The starting design was a 123-residue nanobody directed at a DUF1292 domain-containing protein from a Mollicutes bacterium.

Target sequence: MKINVNDVITLKDNRQFLVLSDTIYNETRYLYIIELTEEGQEIVDNVKIVKEVVTGDGSKLVTVTDYDEIDYVKEALVESLDKNELI

Starting design: QVQLVESGGGLAKPGGSLRLSCVATGTIIRIYVMGWYRQAPGKDRELVAEIFRSGTTNYADSVKGRFTISRDDAKNAVYLQMSDLKSEDTAVYYCNIYNDSGSHPGVLVIVYWGQGTRVTVSS

Here is the predicted structure of the unmutated complex.
Amino acid sequence: MKINVNDVITLKDNRQFLVLSDTIYNETRYLYIIELTEEGQEIVDNVKIVKEVVTGDGSKLVTVTDYDEIDYVKEALVESLDKNELI
Amino acid sequence: QVQLVESGGGLAKPGGSLRLSCVATGTIIRIYVMGWYRQAPGKDRELVAEIFRSGTTNYADSVKGRFTISRDDAKNAVYLQMSDLKSEDTAVYYCNIYNDSGSHPGVLVIVYWGQGTRVTVSS
């Protein structure tokens, strides 16, 4: 997958998200992302957890909304924020 | 990182032809729709043509019958065959891709744009 930590991804509706951190749980890659404004890349306090879904024709990102799934990965994603700041 | 690289733009005379190409490189991201947009000076960017994975196409009324879009999924490439060119076709042409239709809740519909290739039609 070529979406990396610190990448900015742009959605079709022109919203932009910064990839803050990632982790792997049960062989699935999860990303912690935060929405930016268009004008100054300011943070608008809209944080999401997404997971990478691999298909036969590439991969896509899917929002994680299941509370149990969030609980499993959130601590690791938050801990990974500190490691990424050293880079 | 996903990059879209356009080529094939340039100068043409009215009635002439050009073939634009766009190749997506560095991607594992699913490519659902590939398309061409254009922007003339002082105007908004407008859809020219798009093609879905199914092969279904959509064209702006102004180019129907003159332009043909096609895709090569093995190369992650989209092409625009432009025929019977007119001065009003003068613009910067941008390719784009979308990873998904957006019909399934929770899927991020991610877009990538190329840097553009200039087409000038003049006598």
């Amino acid at each position: 997958m070529k979406i990396n930590v610190n990448d900015v991804i742009t959605l079709k509706d022109n919203r932009q998200f910064l990839v803050l951190s990632d982790t792997i749980y049960n062989e699935t890659r999860y990303l912690y992302i935060i929405e930016l404004t268009e004008e100054g890349q300011e943070i608008v306090d809209n944080v999401k957890i997404v997971k990478e879904v691999v298909t036969g024709d590439g991969s896509k990102l899917v929002t994680v909304t299941d509370y149990d799934e969030i609980d499993y990965v959130k601590e690791a994603l938050v801990e990974s924020l500190d490691k990424n700041e050293l880079i | 990182q996903v990059q879209l690289v356009e080529s094939g733009g340039g100068l043409a005379k009215p009635g002439g032809s050009l073939r634009l190409s766009c190749v997506a490189t560095g991607t594992i991201i699913r490519i659902y729709v590939m398309g061409w947009y254009r922007q003339a000076p002082g105007k908004d960017r407008e859809l020219v043509a798009e093609i879905f994975r199914s092969g279904t196409t959509n064209y702006a009324d102004s180019v129907k019958g003159r332009f043909t879009i096609s895709r090569d999924d093995a190369k992650n490439a989209v092409y625009l065959q432009m025929s019977d060119l007119k001065s009003e076709d003068t613009a910067v042409y941008y390719c784009n891709i979308y990873n998904d239709s957006g019909s399934h809740p929770g899927v991020l519909v991610i877009v990538y744009w190329g840097q553009g290739t200039r087409v000038t039609v003049s006598s």

Residues are numbered sequentially along each chain, not by an antibody scheme. All structures and binding changes described here were computed, not observed.

The nanobody's CDR3 lay along the target's strand edges, with backbone hydrogen bonds from Gly106 to target Thr63, Leu108 to Leu61, Val109 to Lys12 and Val111 to Thr10. In CDR1, Ile28 and Ile29 rested against target Lys2 and Ile3, while Arg30 and CDR2's Arg53 formed salt bridges with target Asp57. Each round altered the parent sequence, the best design up to that point.

## Round 1: Arg53Tyr/Gly106Arg/Leu108Ile

Arg53 paired with target Asp57, Gly106 bonded to Thr63, and Leu108 lay against Leu11 and Leu61. Introducing these changes was predicted to lower binding sharply. No reliable complex emerged. Losing a salt bridge or adding a β-branched side chain at 108 could each have contributed.

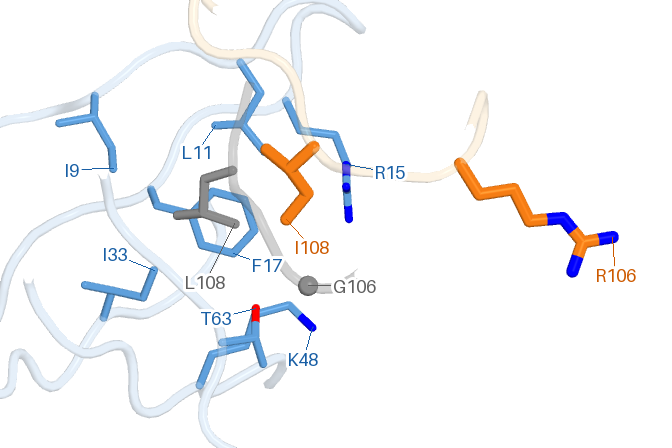
Leu108Ile and Gly106Arg overlaid on the parent pose near target Leu11, Ile33 and Thr63, with old side chains gray, new ones orange and target residues blue. Each close-up shows one of several predicted models, with close polar atoms joined by dashes; the description keeps to bonds found in a majority of the models.

## Round 2: Gly26Phe/Val111Pro/Tyr112Lys

Gly26 and Tyr112 grazed target Lys2 and Ile3, respectively, while Val111 bonded to Thr10. Against this variant, the parent sequence was predicted to be much the better binder. The variant could not be placed with confidence. Proline lacks an amide hydrogen and may have broken the strand pairing.

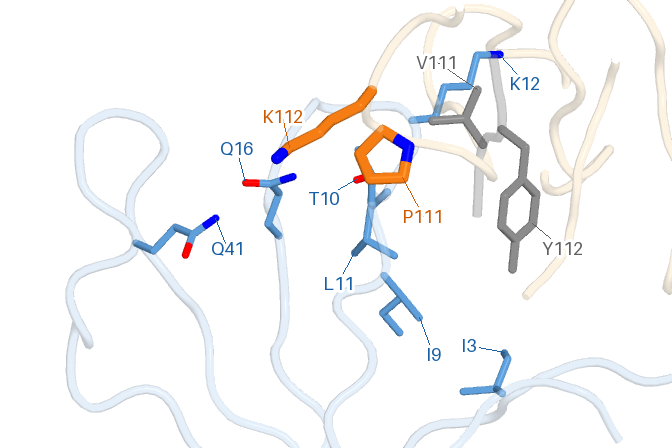
Val111Pro and Tyr112Lys overlaid on the parent pose near target Ile3, Thr10 and Lys12.

## Round 3: Arg53Tyr/Ile110Leu

Arg53 held its salt bridge to target Asp57, and Ile110 touched Leu61. The sequence containing both changes bound more loosely in the model. Tyr53 found no lasting partner, and Leu110 turned to target Ile9. Binder Ile28 and Ile29 disengaged, while Val2 and Thr27 reached target Met1 and Asp100 paired with target Lys60. These gains perhaps failed to offset the lost Arg53 salt bridge.

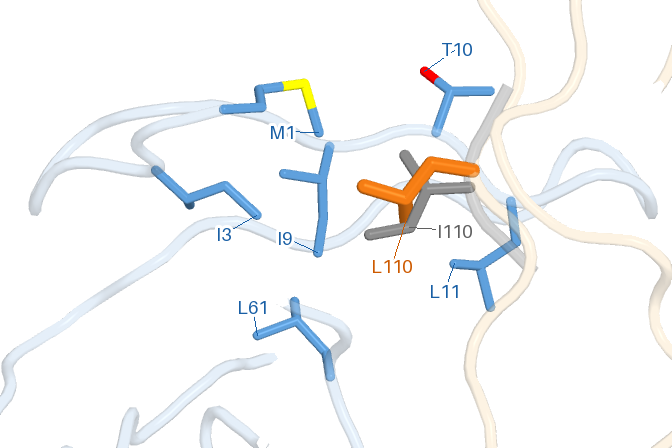
Ile110Leu beside target Ile9, Leu11 and Leu61.

## Round 4: Ile31Phe/Tyr98Trp

Ile31 only brushed target Asp57, and Tyr98 lay against Lys12. With these changes, the binder was predicted to bind more tightly, and it became the parent sequence. Phe31 settled against Asp57, Trp98 stayed on Lys12, and Val111 gained target Leu11, although binder Ile28 and Ile29 lost their contacts. The larger rings probably covered more surface, with the indole suiting lysine's long aliphatic stem.

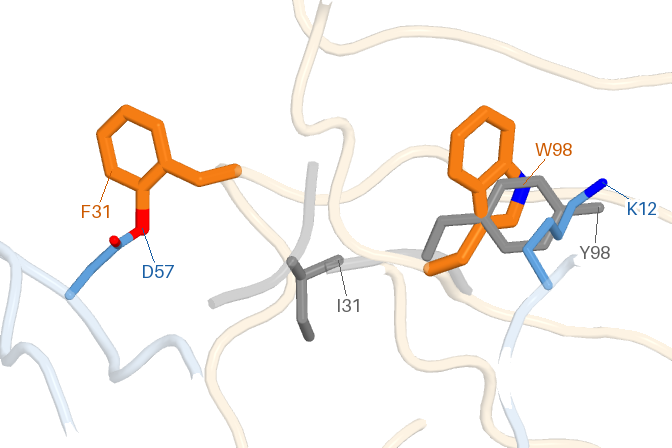
Tyr98Trp and Ile31Phe with target Lys12 and Asp57.

## Round 5: Asp100Tyr/Val109Ala

Asp100 was at the fringe of target Lys60, and Val109 both touched and bonded to Lys12. The pair greatly weakened the predicted interaction, leaving no dependable structure. Removing an acid near one lysine and trimming the side chain against another were both plausible causes.

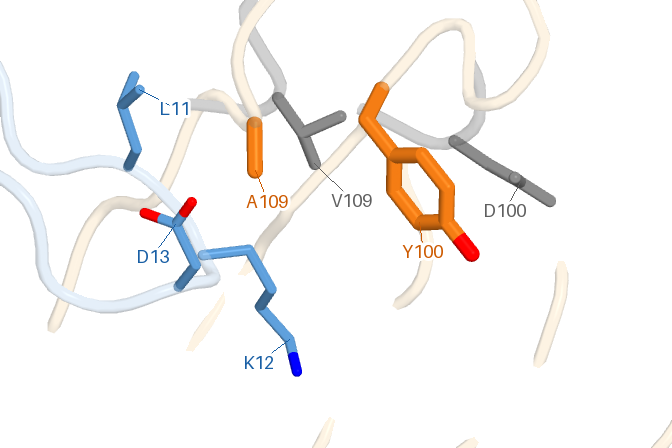
Val109Ala and Asp100Tyr overlaid on the parent pose near target Leu11, Lys12 and Asp13.

## Round 6: Phe31Arg/Tyr32Asn/Ile110Tyr

Phe31 rested on target Asp57, Tyr32 had no regular partner, and Ile110 contacted Ile9 and Leu61. Introducing the three changes was expected to reduce binding severely. The binding mode became uncertain. Tyrosine may have been too bulky for the nonpolar site at 110, though the lost CDR1 rings could also have mattered.

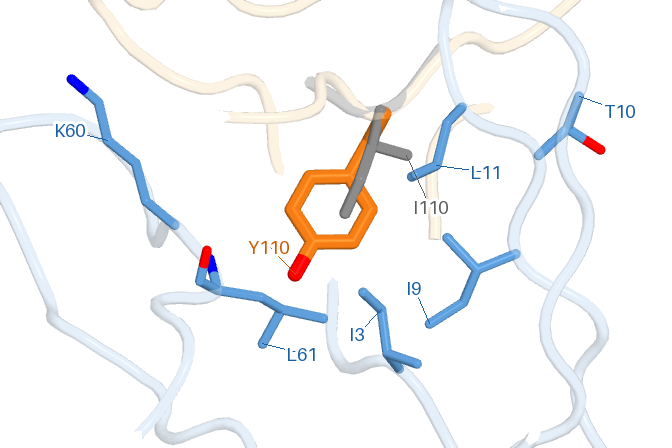
Ile110Tyr overlaid on the parent pose near target Ile9, Leu11 and Leu61.

## Round 7: Arg30Lys/Tyr32Ile/Asp100Glu

In this parent sequence, neither Arg30 nor Tyr32 held the target steadily, and Asp100 just reached Lys60. The parent was predicted to outperform the variant by a wide margin. No trustworthy arrangement was found, a result that such marginal contacts did not explain.

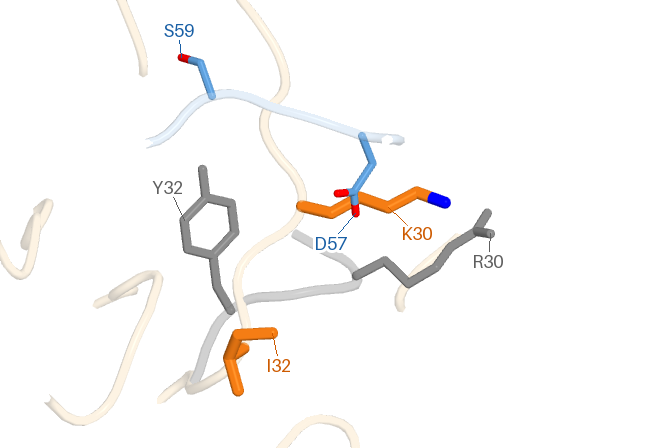
Arg30Lys and Tyr32Ile overlaid on the parent pose near target Asp57 and Ser59.

## Round 8: Arg30Lys/Val109Glu

Arg30 had no stable contact, whereas Val109 leaned on target Lys12 and bonded to its backbone. The sequence containing these changes bound more tightly in the model and was carried forward. Lys30 remained free, Glu109 kept only the backbone bond, and binder Tyr32 gained target Met1. A negative charge near Lys12 may have helped, although no salt bridge appeared.

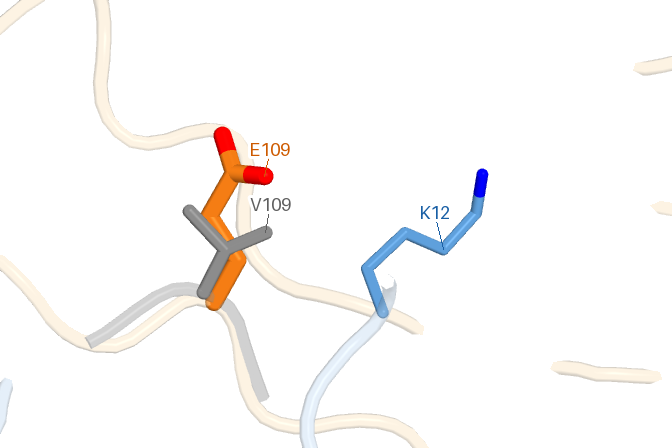
Val109Glu beside target Lys12.

## Round 9: Asn96Ser/Gly106Met

Asn96 skimmed target Lys12, and Gly106 held Thr63 through its backbone. With these changes, the binder appeared in the model to bind about as tightly, and the parent sequence was retained. Ser96 lost touch with the target, while Met106 kept the hydrogen bonding and added side-chain contact with Thr63. A small gain and a small loss may have cancelled.

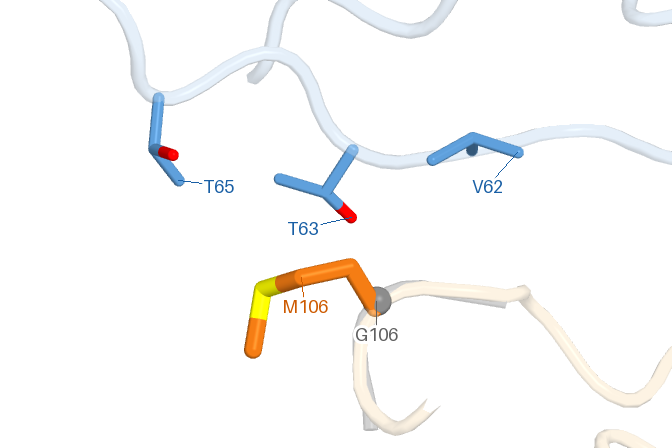
Gly106Met beside target Val62, Thr63 and Thr65.

## Round 10: Val107Leu/Leu108Asp

Val107 lay against target Lys60, and Leu108 sat among Leu11, Val50 and Leu61. These changes drastically weakened the computed interaction. No convincing complex formed, most likely because burying a carboxylate among hydrophobic side chains is costly.

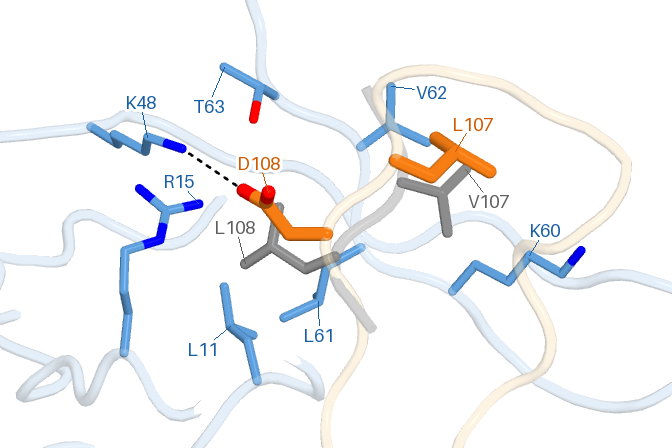
Leu108Asp and Val107Leu near target Leu11, Lys60 and Leu61.

## Round 11: Asn99Ala/Leu108Met

Asn99 made no consistent contact, while Leu108 occupied the target's Leu11, Val50 and Leu61 pocket. Introducing this pair was predicted to lower binding greatly. Yet Met108 kept those contacts and also reached target Phe17 and Ile33, with Ala99 still unengaged. The contacts did not explain the loss; methionine's flexibility, or a role for Asn99 in shaping the loop, might have.

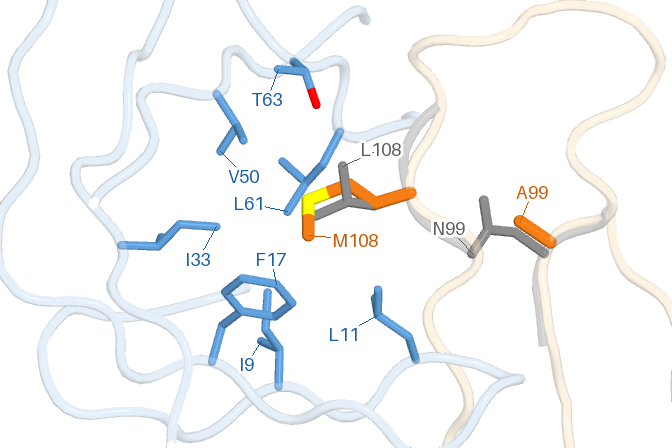
Leu108Met and Asn99Ala with target Leu11, Phe17, Ile33, Val50 and Leu61.

## Round 12: Phe31Gly/Glu109His

Phe31 covered target Asp57 and Gly58, and Glu109 bonded to the Lys12 backbone. The parent sequence remained by far the stronger predicted binder. His109 preserved the bond, but Gly31 scarcely reached Asp57, the nanobody shifted, and its Tyr32 left target Met1. Losing the ring, the negative charge or both probably loosened the fit.

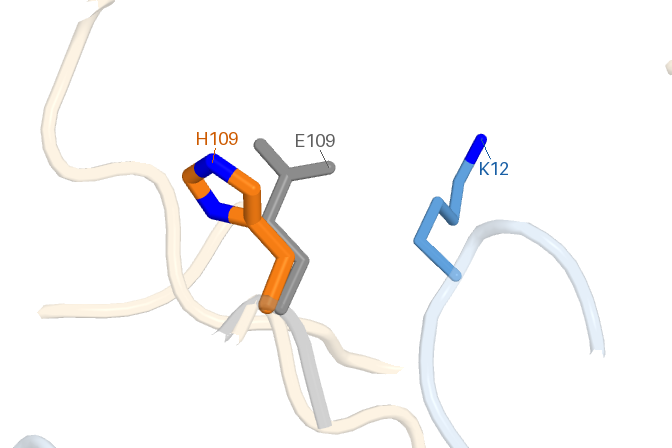
Glu109His beside target Lys12.

## Round 13: Leu108Tyr/Ile110Thr

Leu108 filled its hydrophobic pocket, and Ile110 shared target Leu61 with it. The sequence containing these changes was computed to bind far more loosely. Its placement was unresolved. A large phenol beside a smaller, polar threonine presumably matched this nonpolar surface poorly.

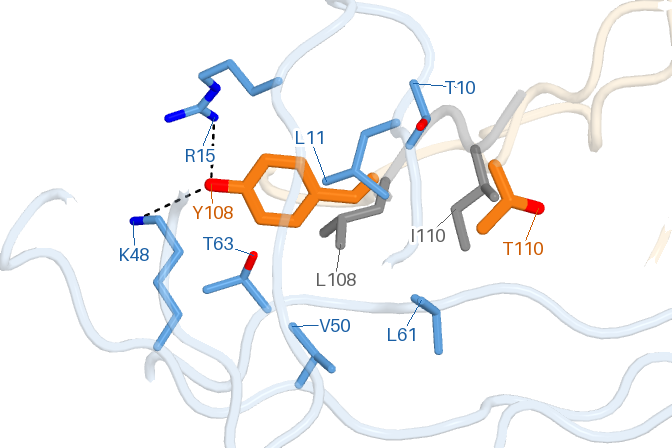
Leu108Tyr and Ile110Thr near target Leu11, Val50 and Leu61.

## Round 14: Tyr32Met/Trp98Met

Tyr32 rested against target Met1, and Trp98 against Lys12. With methionine at both positions, the binder was predicted to bind much less tightly. Each methionine kept its predecessor's partner, and Glu109 even added side-chain contact with Lys12. The contacts therefore offered no explanation, although flexible chains may have been poor substitutes for rigid, flat rings.

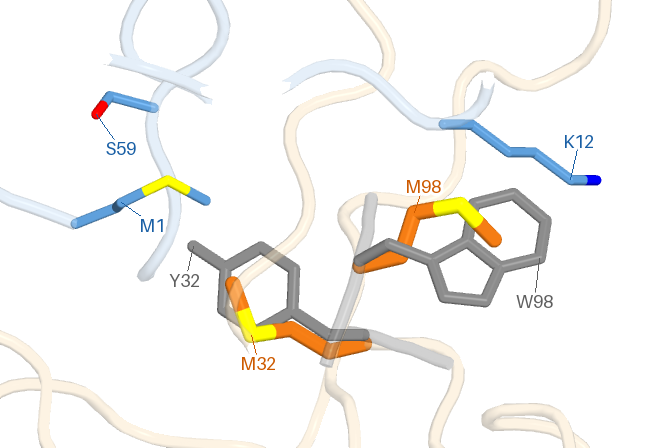
Tyr32Met and Trp98Met with target Met1, Lys12 and Ser59.

## Round 15: Thr27Ser/Leu108Tyr

Thr27 made glancing contact with target Met1, and Leu108 nestled against Leu11, Val50 and Leu61. These changes markedly weakened the modelled interaction. Ser27 behaved like threonine, while Tyr108 extended to target Phe17 and Ile33. Binder Asn99 gained a hydrogen bond to the target's Ser59 backbone, but Tyr32 lost Met1. As with methionine, reaching more residues brought no benefit, suggesting a pocket sensitive to shape.

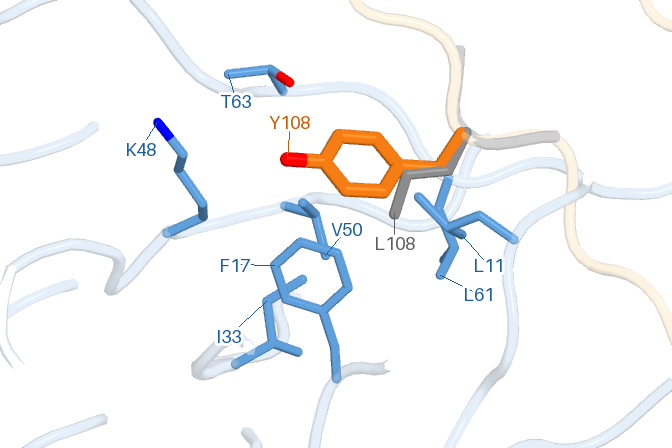
Leu108Tyr among target Leu11, Phe17, Ile33, Val50 and Leu61.

## Round 16: Ile97Val/Gly106Ile

Ile97 touched target Met1, and Gly106 bonded to Thr63. Introducing these changes was predicted to lower binding. The shorter Val97 lost Met1, while Ile106 kept the hydrogen bonding and leaned toward target Val62. Either the lost contact or an awkward β-branch at 106 could have been responsible.

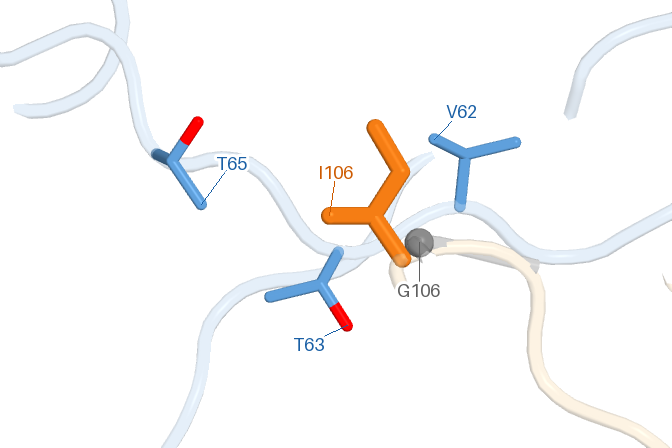
Gly106Ile beside target Val62, Thr63 and Thr65.

## Round 17: Ile28Ser/His104Asn/Gly106Leu

Ile28 and His104 had no persistent partners, and Gly106 met target Thr63 through its backbone alone. This variant was predicted to outperform the parent sequence, and replaced it. Ser28 and Asn104 stayed free, while Leu106 kept the hydrogen bonding and laid its side chain against Thr63. That contact may have helped, but methionine had made it too without a net gain, so exchanging an unengaged isoleucine for polar serine may also have mattered.

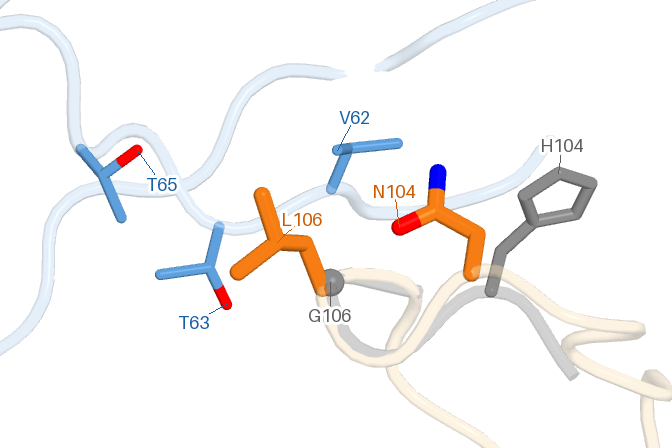
Gly106Leu and His104Asn with target Val62, Thr63 and Thr65.

## Round 18: Asn96Leu/Val107Phe/Glu109Met

Asn96 lightly touched target Lys12, Val107 lay on Lys60, and Glu109 bonded to the Lys12 backbone. The sequence containing these changes was predicted to bind far more loosely. No credible complex was obtained. Removing polar groups near Lys12 or crowding Lys60 with a ring might have been the cause.

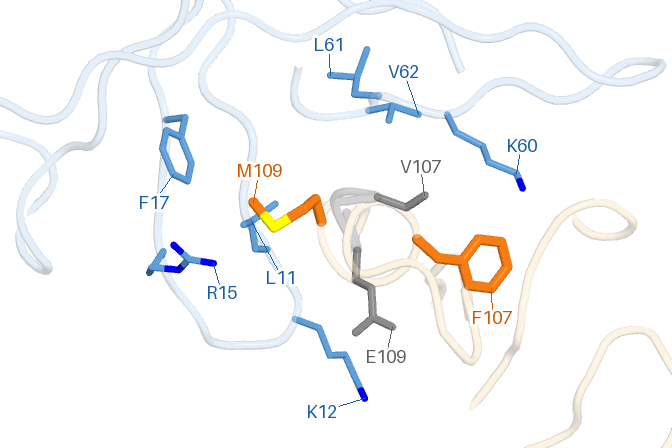
Val107Phe and Glu109Met overlaid on the parent pose near target Lys12, Lys60 and Val62.

## The resulting design and the target's preferences

The best design came from round 17 and carried Ile28Ser/Arg30Lys/Ile31Phe/Tyr98Trp/His104Asn/Gly106Leu/Val109Glu. It was predicted to bind far better than the starting design, with a confidently modelled interface.

Final design: QVQLVESGGGLAKPGGSLRLSCVATGTSIKFYVMGWYRQAPGKDRELVAEIFRSGTTNYADSVKGRFTISRDDAKNAVYLQMSDLKSEDTAVYYCNIWNDSGSNPLVLEIVYWGQGTRVTVSS

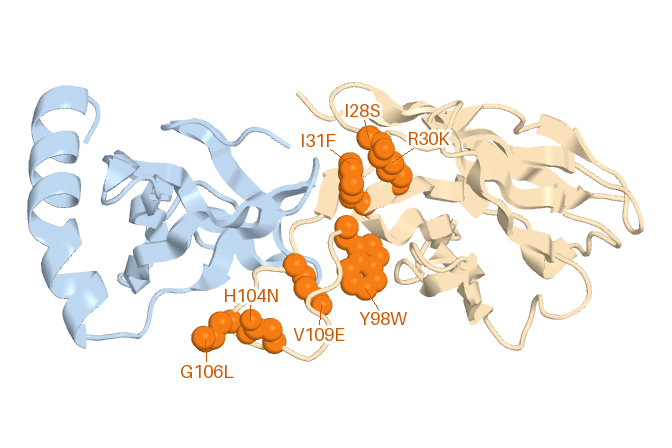
The whole final complex, with the target pale blue, the binder pale orange and side chains that differ from the start as orange spheres.

Because changes always came in groups, the preferences at single positions remained inferences. The predictions favored a CDR3 whose residues 106 to 111 paired through the backbone with target Thr63, Leu61, Lys12 and Thr10. Along that stretch, they favored leucine at 108 for the Leu11, Val50 and Leu61 pocket, isoleucine at 110 against Leu61, and valines at 107 and 111 against Lys60 and Thr10 to Lys12. Leucine suited position 106 beside Thr63, and glutamate suited 109 near Lys12.

Around this core, the predictions favored aromatic side chains: binder Phe31 on target Asp57 and Gly58, Trp98 on Lys12, and Tyr32 and Tyr112, together with aliphatic Ile97, on Met1. Framework Tyr37 also hydrogen-bonded to target Lys12. They disfavored designs with proline in the paired strand, a polar residue at 110, or non-aromatic replacements at 31, 32 and 98. Most consistently, they disfavored replacing Leu108, whether with a charged, β-branched, longer or aromatic side chain.